A minibinder against Methanosarcina Cas2

The starting design is a 63-residue helical minibinder that lays its first two helices across strands and neighbouring loops of the CRISPR-associated endoribonuclease Cas2 from Methanosarcina. All structures and outcomes here come from computed models and their interface scores, not from measurement.

Target sequence: MLLWLIYDITDNSLRYRVCETCKDFGLFRVQKSVFFGELDADKTASILDKMEDILNDENKTEHDSVLILPVCRACLSKMLAAGRMFDAGLYTDRECVILG

Starting binder sequence: SSFEELLRALAESMKEMVKEGMSKEQAYLFMEIFANVMGEDADEENKKLVEKFMKEFEEFLNQ

Here is the predicted structure of the unmutated complex.
């Protein structure tokens, strides 16, 4: 599944752990706190579980969040035209997930 | 610019989820997080772009 992962986390230590988790799963950082990439079903479930564990912490605030957004067809076409970091022709209609 | 292209891509993903049944409450939460993340450390030109896309998304939600 092609997806965006976007996070807004106050605590520096928790934010670092989320950022490193994204990198460990092979997502590409496209902006501060914005990652993009492809995860199969097993890895998608695993990153969700990992993010949930990270957010289960006394330093989490009620406004901290991790969003996972499926890639829309228009977004995919625009990125392929830019010719940068994404595999051609991939598309998914995965459900959005909000953790926080 | 590449920043504007990223904003457009993210905004279109959010609009598509709303069309597929995301509640307005979830959409407003996404919009708030989106604005916070994309506006952080942005220069004046890019902050204006964030505000433009946020206004357009709010108009989309209210249609």
């Amino acid at each position: 599944m092609l997806l965006w992962l976007i996070y807004d986390i106050t605590d520096n230590s928790l934010r670092y752990r989320v950022c490193e988790t994204c990198k460990d799963f092979g997502l590409f950082r496209v902006q501060k706190s914005v990652f993009f990439g492809e995860l199969d079903a097993d890895k998608t479930a695993s990153i969700l579980d990992k993010m949930e564990d990270i957010l289960n912490d006394e330093n989490k605030t009620e406004h901290d969040s991790v969003l996972i957004l499926p890639v829309c067809r228009a977004c995919l076409s625009k990125m392929l035209a830019a010719g940068r970091m994404f595999d051609a022709g991939l598309y998914t209609d995965r459900e959005c997930v909000i953790l926080g | 610019s590449s920043f504007e292209e990223l904003l457009r891509a993210l905004a279109e993903s959010m609009k598509e989820m709303v069309k597929e049944g995301m509640s307005k409450e979830q959409a407003y939460l996404f919009m708030e997080i989106f604005a916070n993340v994309m506006g952080e450390d942005a220069d004046e030109e890019n902050k204006k772009l964030v505000e433009k896309f946020m206004k357009e998304f709010e108009e989309f939600l209210n249609q």

On binder helix 1, Leu6, Ala9 and Leu10 gather around target Trp4, to which Ser13 makes a hydrogen bond. Helix 2 covers target Leu67 and Ile98, and in the following loop Glu40 and Asp41 form salt bridges with target Lys32. Every replacement is in the binder, and each variant is compared with the parent sequence, meaning the best design up to that point.

1. Valine in place of Phe3 is inferior by the score. The ring, near the start of helix 1, rests against target Gln31, and the variant cannot be placed reliably. Valine may be too short to supply that contact.

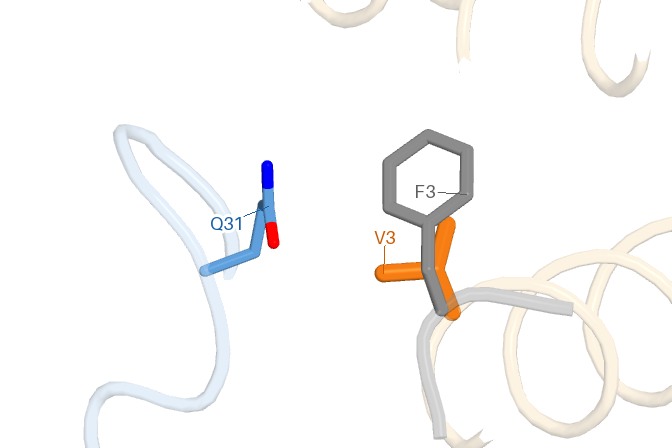
Valine (orange) in place of Phe3 (gray), overlaid on the parent pose, with target Gln31 in blue. These views use one predicted model apiece and draw its polar contacts as dashes; some don't hold up in repeat predictions, and the text doesn't count them.

2. Aspartate in place of Glu16 leaves the score essentially unchanged. This helix 1 residue trades contact with target Cys72 for a salt bridge to target Arg94, and the two effects may cancel. The parent sequence keeps glutamate.

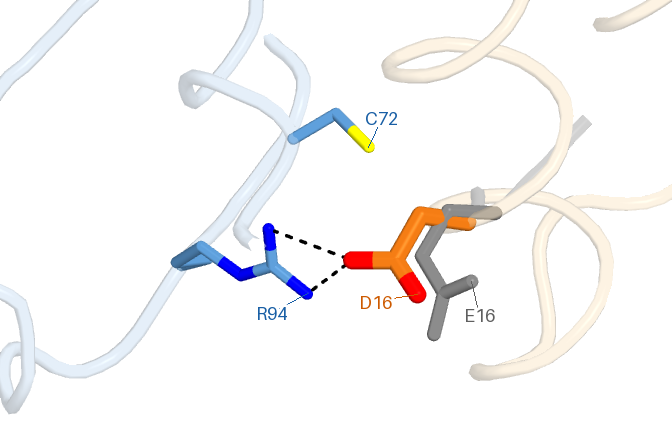
Aspartate in place of Glu16, with target Cys72 and Arg94.

3. Serine in place of Met38 is expected to reduce affinity. Methionine lies against target Gln31 from the end of helix 2, a reach that a small polar side chain probably cannot match. The variant's position on the target is uncertain.

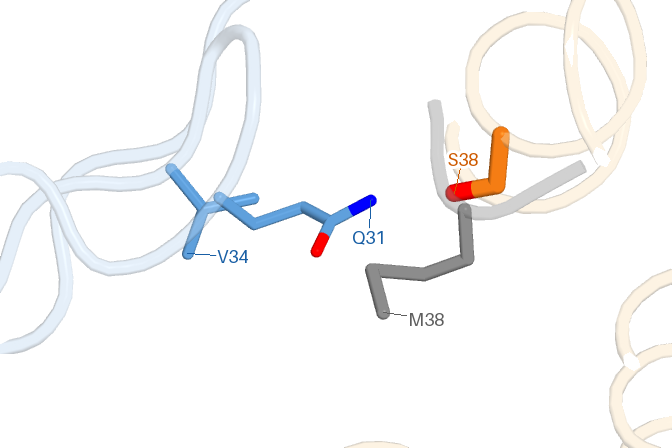
Serine in place of Met38, overlaid on the parent pose near target Gln31 and Val34.

4. Glutamate in place of Met14 gives an inferior score. The helix 1 methionine meets Leu69 on a target strand, and no dependable binding mode emerges for the variant. Burying a charge against leucine is a likely cost.

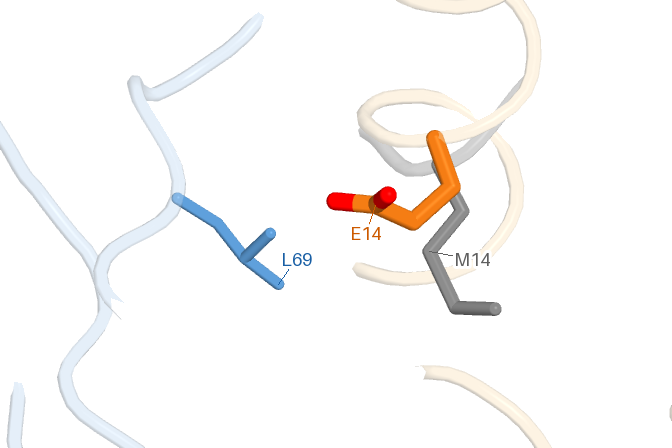
Glutamate in place of Met14, overlaid on the parent pose beside target Leu69.

5. Arginine in place of Ala9, with leucine in place of Phe30, is expected to reduce affinity. In the parent sequence, Ala9 adjoins target Trp4 and Phe30 covers target Leu67. Arginine could crowd its site, or leucine could leave a gap, but the model is too uncertain to separate these possibilities.

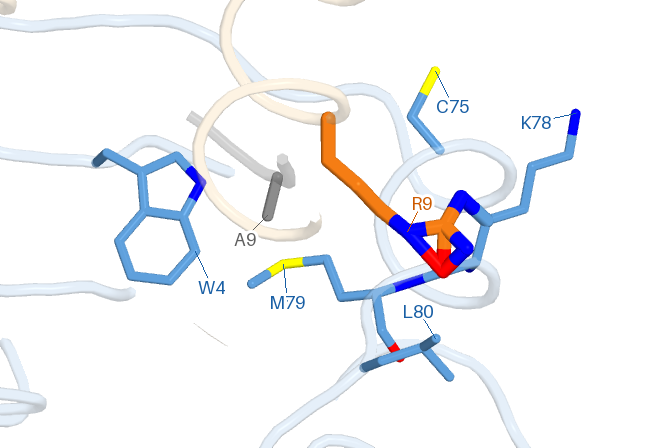
Arginine in place of Ala9, with target Trp4, Cys75 and Met79.

6. Histidine in place of Leu10, with glutamate in place of Phe30, is inferior by the score. The original residues cover target Trp4, Ile6 and Leu67, and the variant finds no convincing placement. Polar groups probably suit this hydrophobic surface poorly, although neither replacement is tested alone.

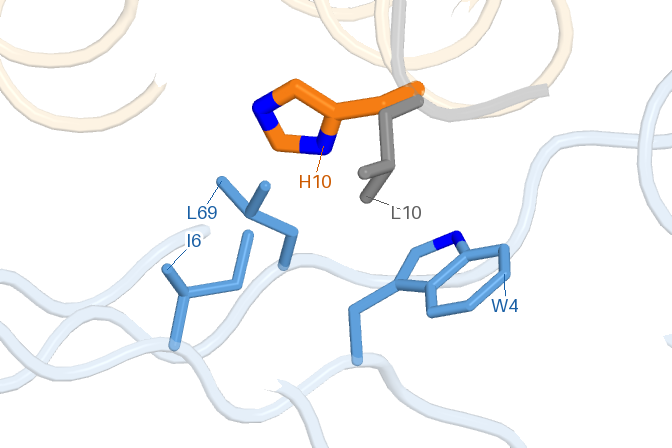
Histidine in place of Leu10, overlaid on the parent pose near target Trp4, Ile6 and Leu69.

7. Tryptophan in place of Ser13 is expected to reduce affinity. Serine hydrogen-bonds to target Trp4 from the middle of helix 1, and with tryptophan the complex is poorly defined. The helix may lie too close to the target to admit a large ring.

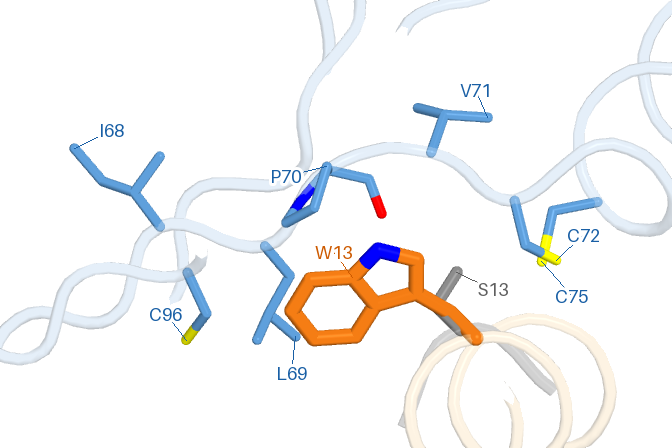
Tryptophan in place of Ser13, overlaid on the parent pose near target Leu69, Val71 and Cys72.

8. Arginine in place of both Leu29 and Lys48 is far superior by the score. On helix 2, Arg29 keeps leucine's contact with target Ile98 and adds a hydrogen bond to the backbone of target Gly100, as suits a long hydrocarbon stem with a polar tip. Elsewhere, binder Glu20 gains salt bridges to target Arg73 and Arg94, while binder Met17 leaves target Leu69. Position 48, on helix 3, has no persistent target contact before or after, so Arg29 is the likelier contributor, though its effect is not isolated. Both replacements are carried forward.

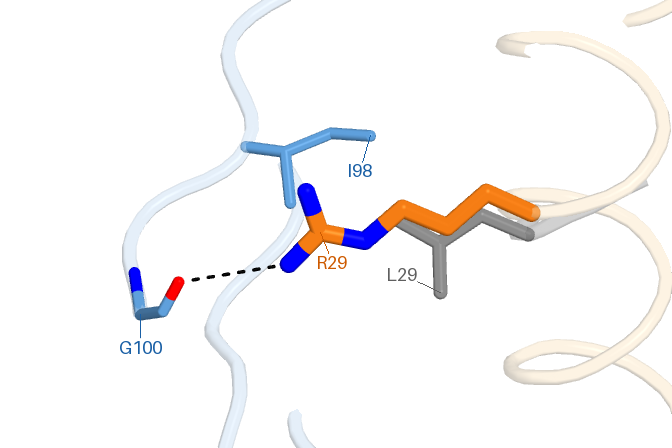
Arginine in place of Leu29, with target Ile98 and Gly100.

9. Glutamate in place of Met14, with tyrosine in place of Asp41, is expected to reduce affinity greatly. The pair removes the hydrophobic side chain facing target Leu69 and an acidic partner of target Lys32, and the variant cannot be positioned with confidence. Glu14 is unfavourable alone in variant 4, but the share due to Tyr41 is unknown.

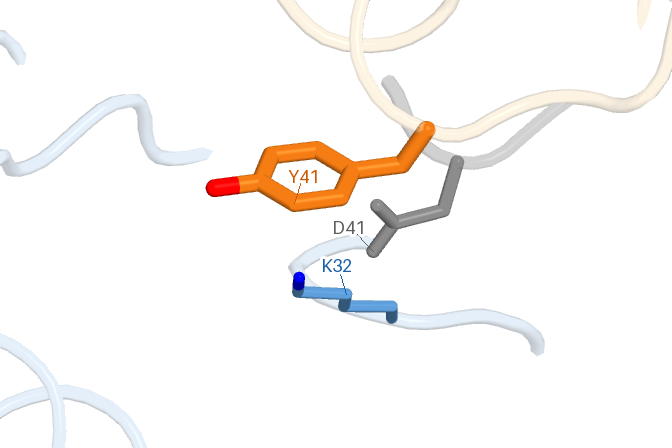
Tyrosine in place of Asp41, overlaid on the parent pose beside target Lys32.

10. Isoleucine in place of Leu10 is expected to enhance affinity. Both isomers sit against target Trp4 and Ile6, so the contacts do not explain the gain. Branching nearer the backbone may simply fit this surface more closely. Ile10 joins the parent sequence.

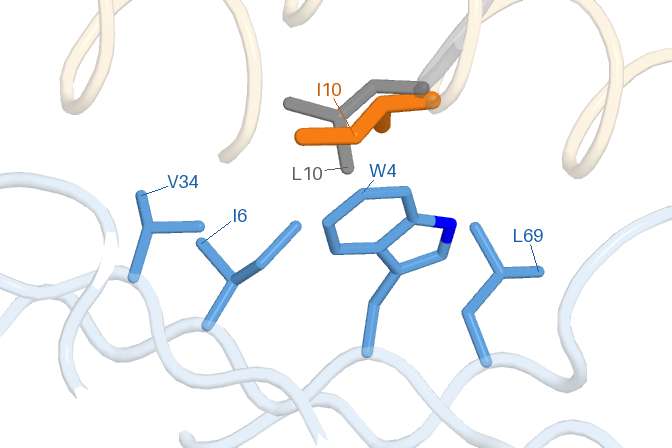
Isoleucine in place of Leu10, with target Trp4, Ile6, Val34 and Leu69.

11. Tyrosine in place of Ser13 is far inferior by the score. In the current parent sequence, serine nestles among target Leu69, Val71 and Cys72, hydrogen-bonding to Trp4 and the Cys72 backbone. The variant has no reliable placement, consistent with a site too tight for an aromatic ring.

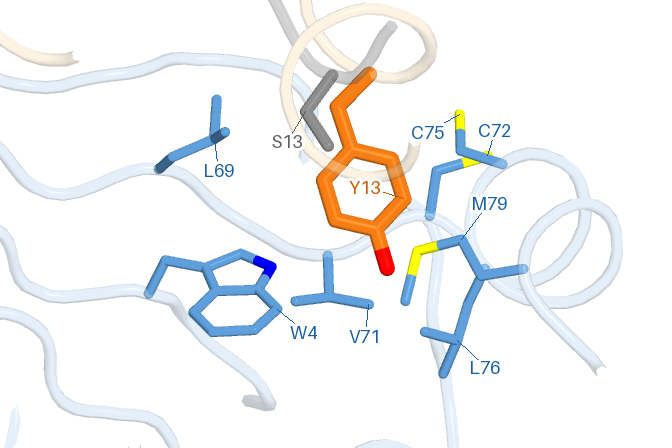
Tyrosine in place of Ser13, with target Trp4, Leu69, Val71 and Cys72.

12. Tyrosine in place of Glu12, with isoleucine in place of Glu40, is expected to reduce affinity sharply. Tyr12 settles against target Cys72 and Cys75, which glutamate only grazes, and binder Asn36 gains a hydrogen bond to target Asp8. However, Ile40 gives up the salt bridge to target Lys32, and hydrogen bonds are lost from binder Ser13 to target Trp4 and from binder Glu16 to the target Arg73 backbone. These polar losses seem to outweigh the gains, and either replacement could be responsible.

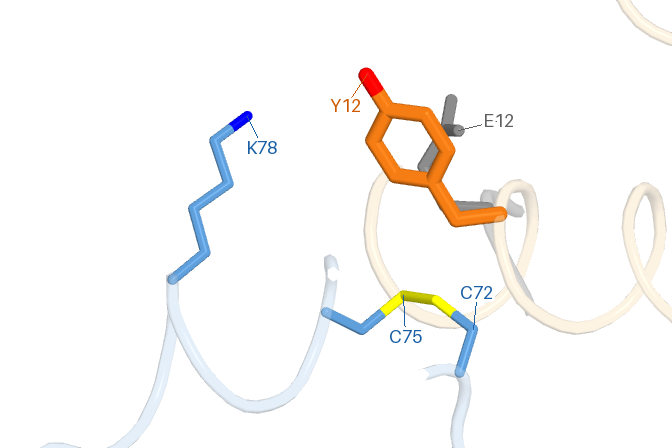
Tyrosine in place of Glu12, with target Cys72, Cys75 and Lys78.

13. Aspartate in place of Ser13 gives a far inferior score. It retains serine's contacts, but binder Glu16 loses its bond to the target Arg73 backbone and binder Glu40 its bridge to target Lys32. Enclosing a carboxylate in a largely nonpolar site may be costly even when the local contacts survive.

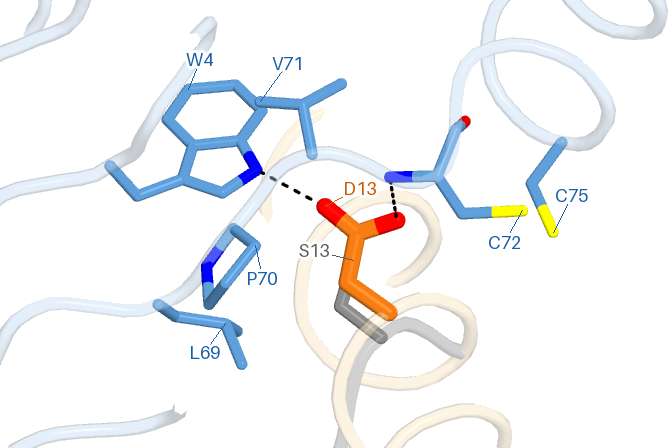
Aspartate in place of Ser13, with target Trp4, Leu69, Val71 and Cys72.

14. With tyrosine in place of Ile10, a large reduction in affinity is expected. The ring keeps target Trp4 and Ile6 as neighbours and also reaches Leu69, while binder Phe34 comes against target Ile6. These added contacts do not account for the result; crowding or a buried hydroxyl might.

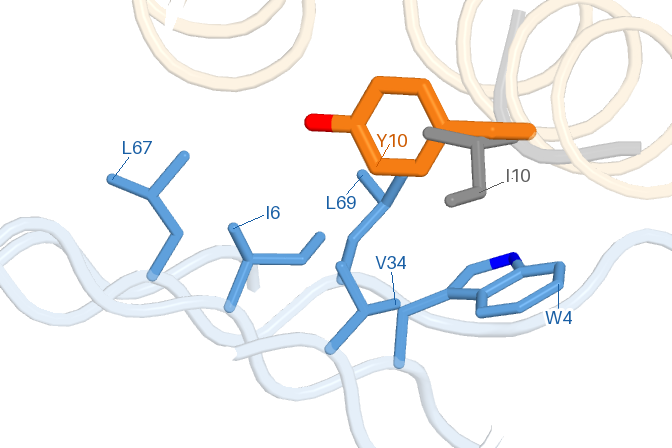
Tyrosine in place of Ile10, with target Trp4, Ile6 and Leu69.

15. Arginine in place of Ser13 is far inferior by the score. It touches target Leu69 and bonds to the Pro70 backbone, but lacks serine's hydrogen bonds to Trp4 and Cys72. Binder Ala9 leaves target Trp4, Leu6 moves from target Val30 to Val34, and Ile10 moves from target Ile6 to Leu69. This suggests that helix 1 shifts to accommodate the long side chain.

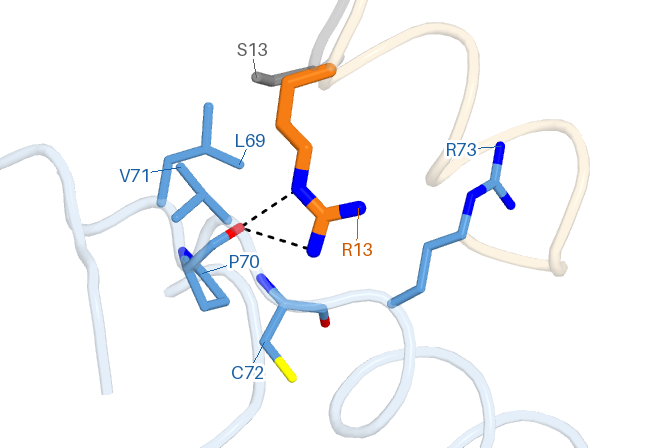
Arginine in place of Ser13, with the parent binder overlaid on the new pose near target Leu69, Pro70 and Cys72.

16. Leucine in place of both Ala9 and Ile10 is expected to reduce affinity substantially. Leu9 extends beyond target Trp4 to Cys75, Leu76 and Met79, and Leu10 still meets target Trp4 and Ile6, but binder Glu16 loses its bond to the target Arg73 backbone. Undoing variant 10 probably explains part of the loss, and added bulk at position 9 may also disturb the helix's seating.

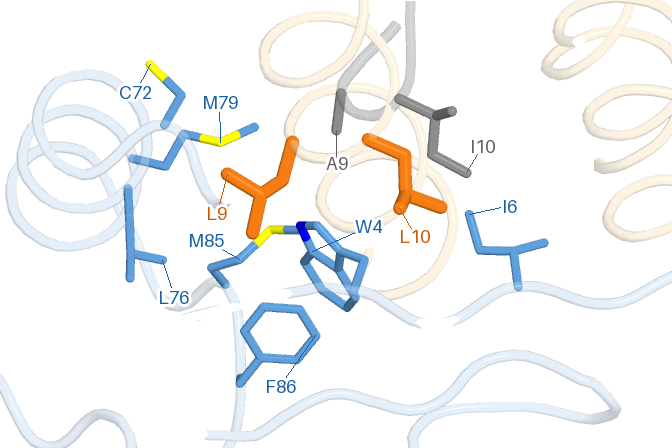
Leucine in place of Ala9 and Ile10, with target Trp4, Ile6, Leu76 and Met79.

17. Aspartate in place of Glu12, with leucine in place of Val37, is far inferior by the score. Glu12 only brushes target Cys72 and Cys75, whereas Val37 on helix 2 sits directly against target Ile6 and Asp8. Crowding by leucine is plausible, but the modelled complex is uncertain and the two effects cannot be separated.

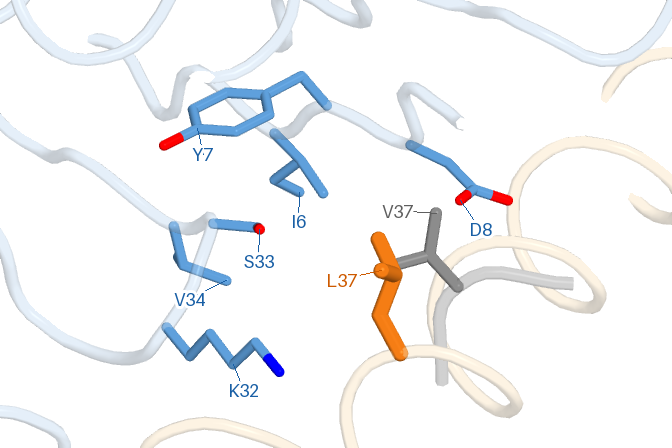
Leucine in place of Val37, with target Ile6, Asp8 and Ser33.

18. Threonine in place of Ser13, with aspartate in place of Glu16, is expected to reduce affinity greatly. Thr13 keeps the bond to the target Cys72 backbone but loses the one to Trp4, and binder Ala9 and Ile10 change contacts as in variant 15. Asp16 only skims target Cys72, Arg73 and Arg94, where glutamate makes close contact, a backbone hydrogen bond and a salt bridge. Aspartate's neutral result in variant 2 casts suspicion on threonine's extra methyl group, but that comparison uses an earlier parent sequence, so both may matter.

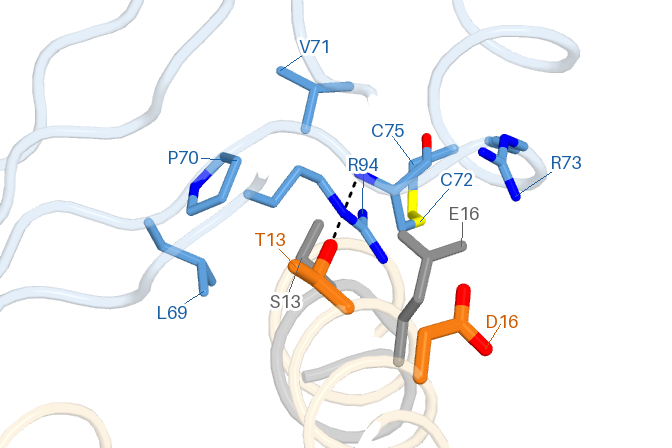
Threonine in place of Ser13 and aspartate in place of Glu16, with target Leu69, Cys72, Arg73 and Arg94.

19. Methionine in place of Phe30 is superior by the score. The phenylalanine on helix 2 touches target Leu67, Leu69 and Cys96, while methionine retains only Leu67. The contacts do not explain the gain, though a flexible hydrophobic chain may let the helices settle more easily. Met30 is kept.

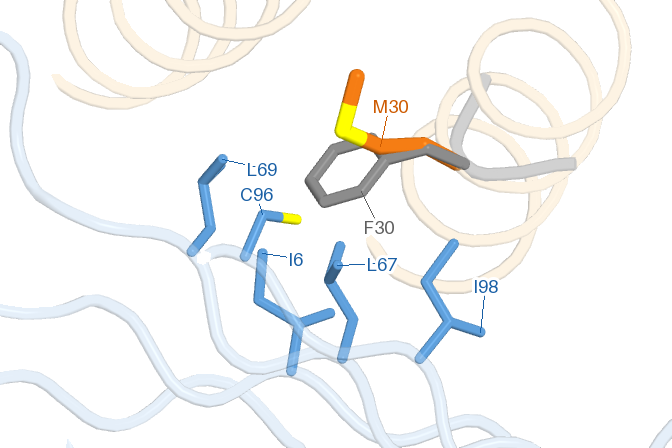
Methionine in place of Phe30, with target Leu67, Leu69 and Cys96.

The best design overall is variant 19, which carries Ile10, Arg29, Met30 and Arg48. It is far superior to the starting design by the score, and its interface is predicted with confidence.

Final binder sequence: SSFEELLRAIAESMKEMVKEGMSKEQAYRMMEIFANVMGEDADEENKRLVEKFMKEFEEFLNQ

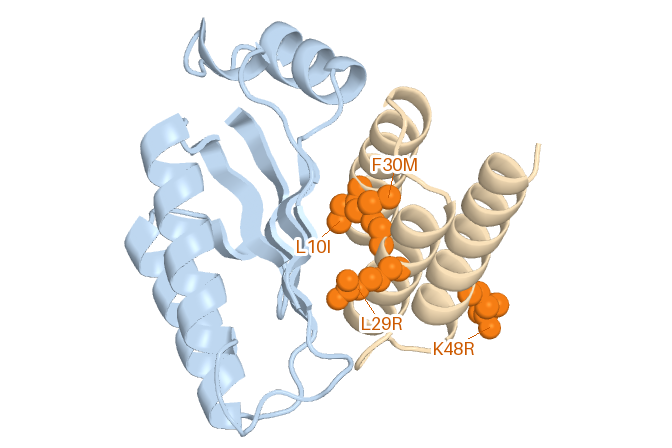
The whole final complex, with the target pale blue, the binder pale orange and side chains that differ from the start as orange spheres.

The predictions favour a closely fitted hydrophobic core over target Trp4, Ile6, Leu67 and Leu69, supplied by binder Leu6, Ala9, Ile10, Met14, Met30, Ile33 and Val37. Isoleucine is preferred to leucine or tyrosine at position 10, and methionine to phenylalanine at position 30. Phe3 and Met38 fare better than the smaller residues tried there. Position 13 appears to need a very small, uncharged side chain that can hydrogen-bond to both target Trp4 and the Cys72 backbone, and no alternative tried matches serine.

Around this core, the models favour long polar side chains and complementary charges: binder Arg29 reaching target Ile98 and Gly100, Glu16 and Glu20 facing target Arg73 and Arg94, and Glu40 and Asp41 beside target Lys32. Support for these comes mainly from modelled contacts and paired replacements. The predictions argue against charge at positions 13 and 14, against aromatic rings at positions 10 and 13, and against extra packing gained at the expense of helix 1's hydrogen bonds to the target.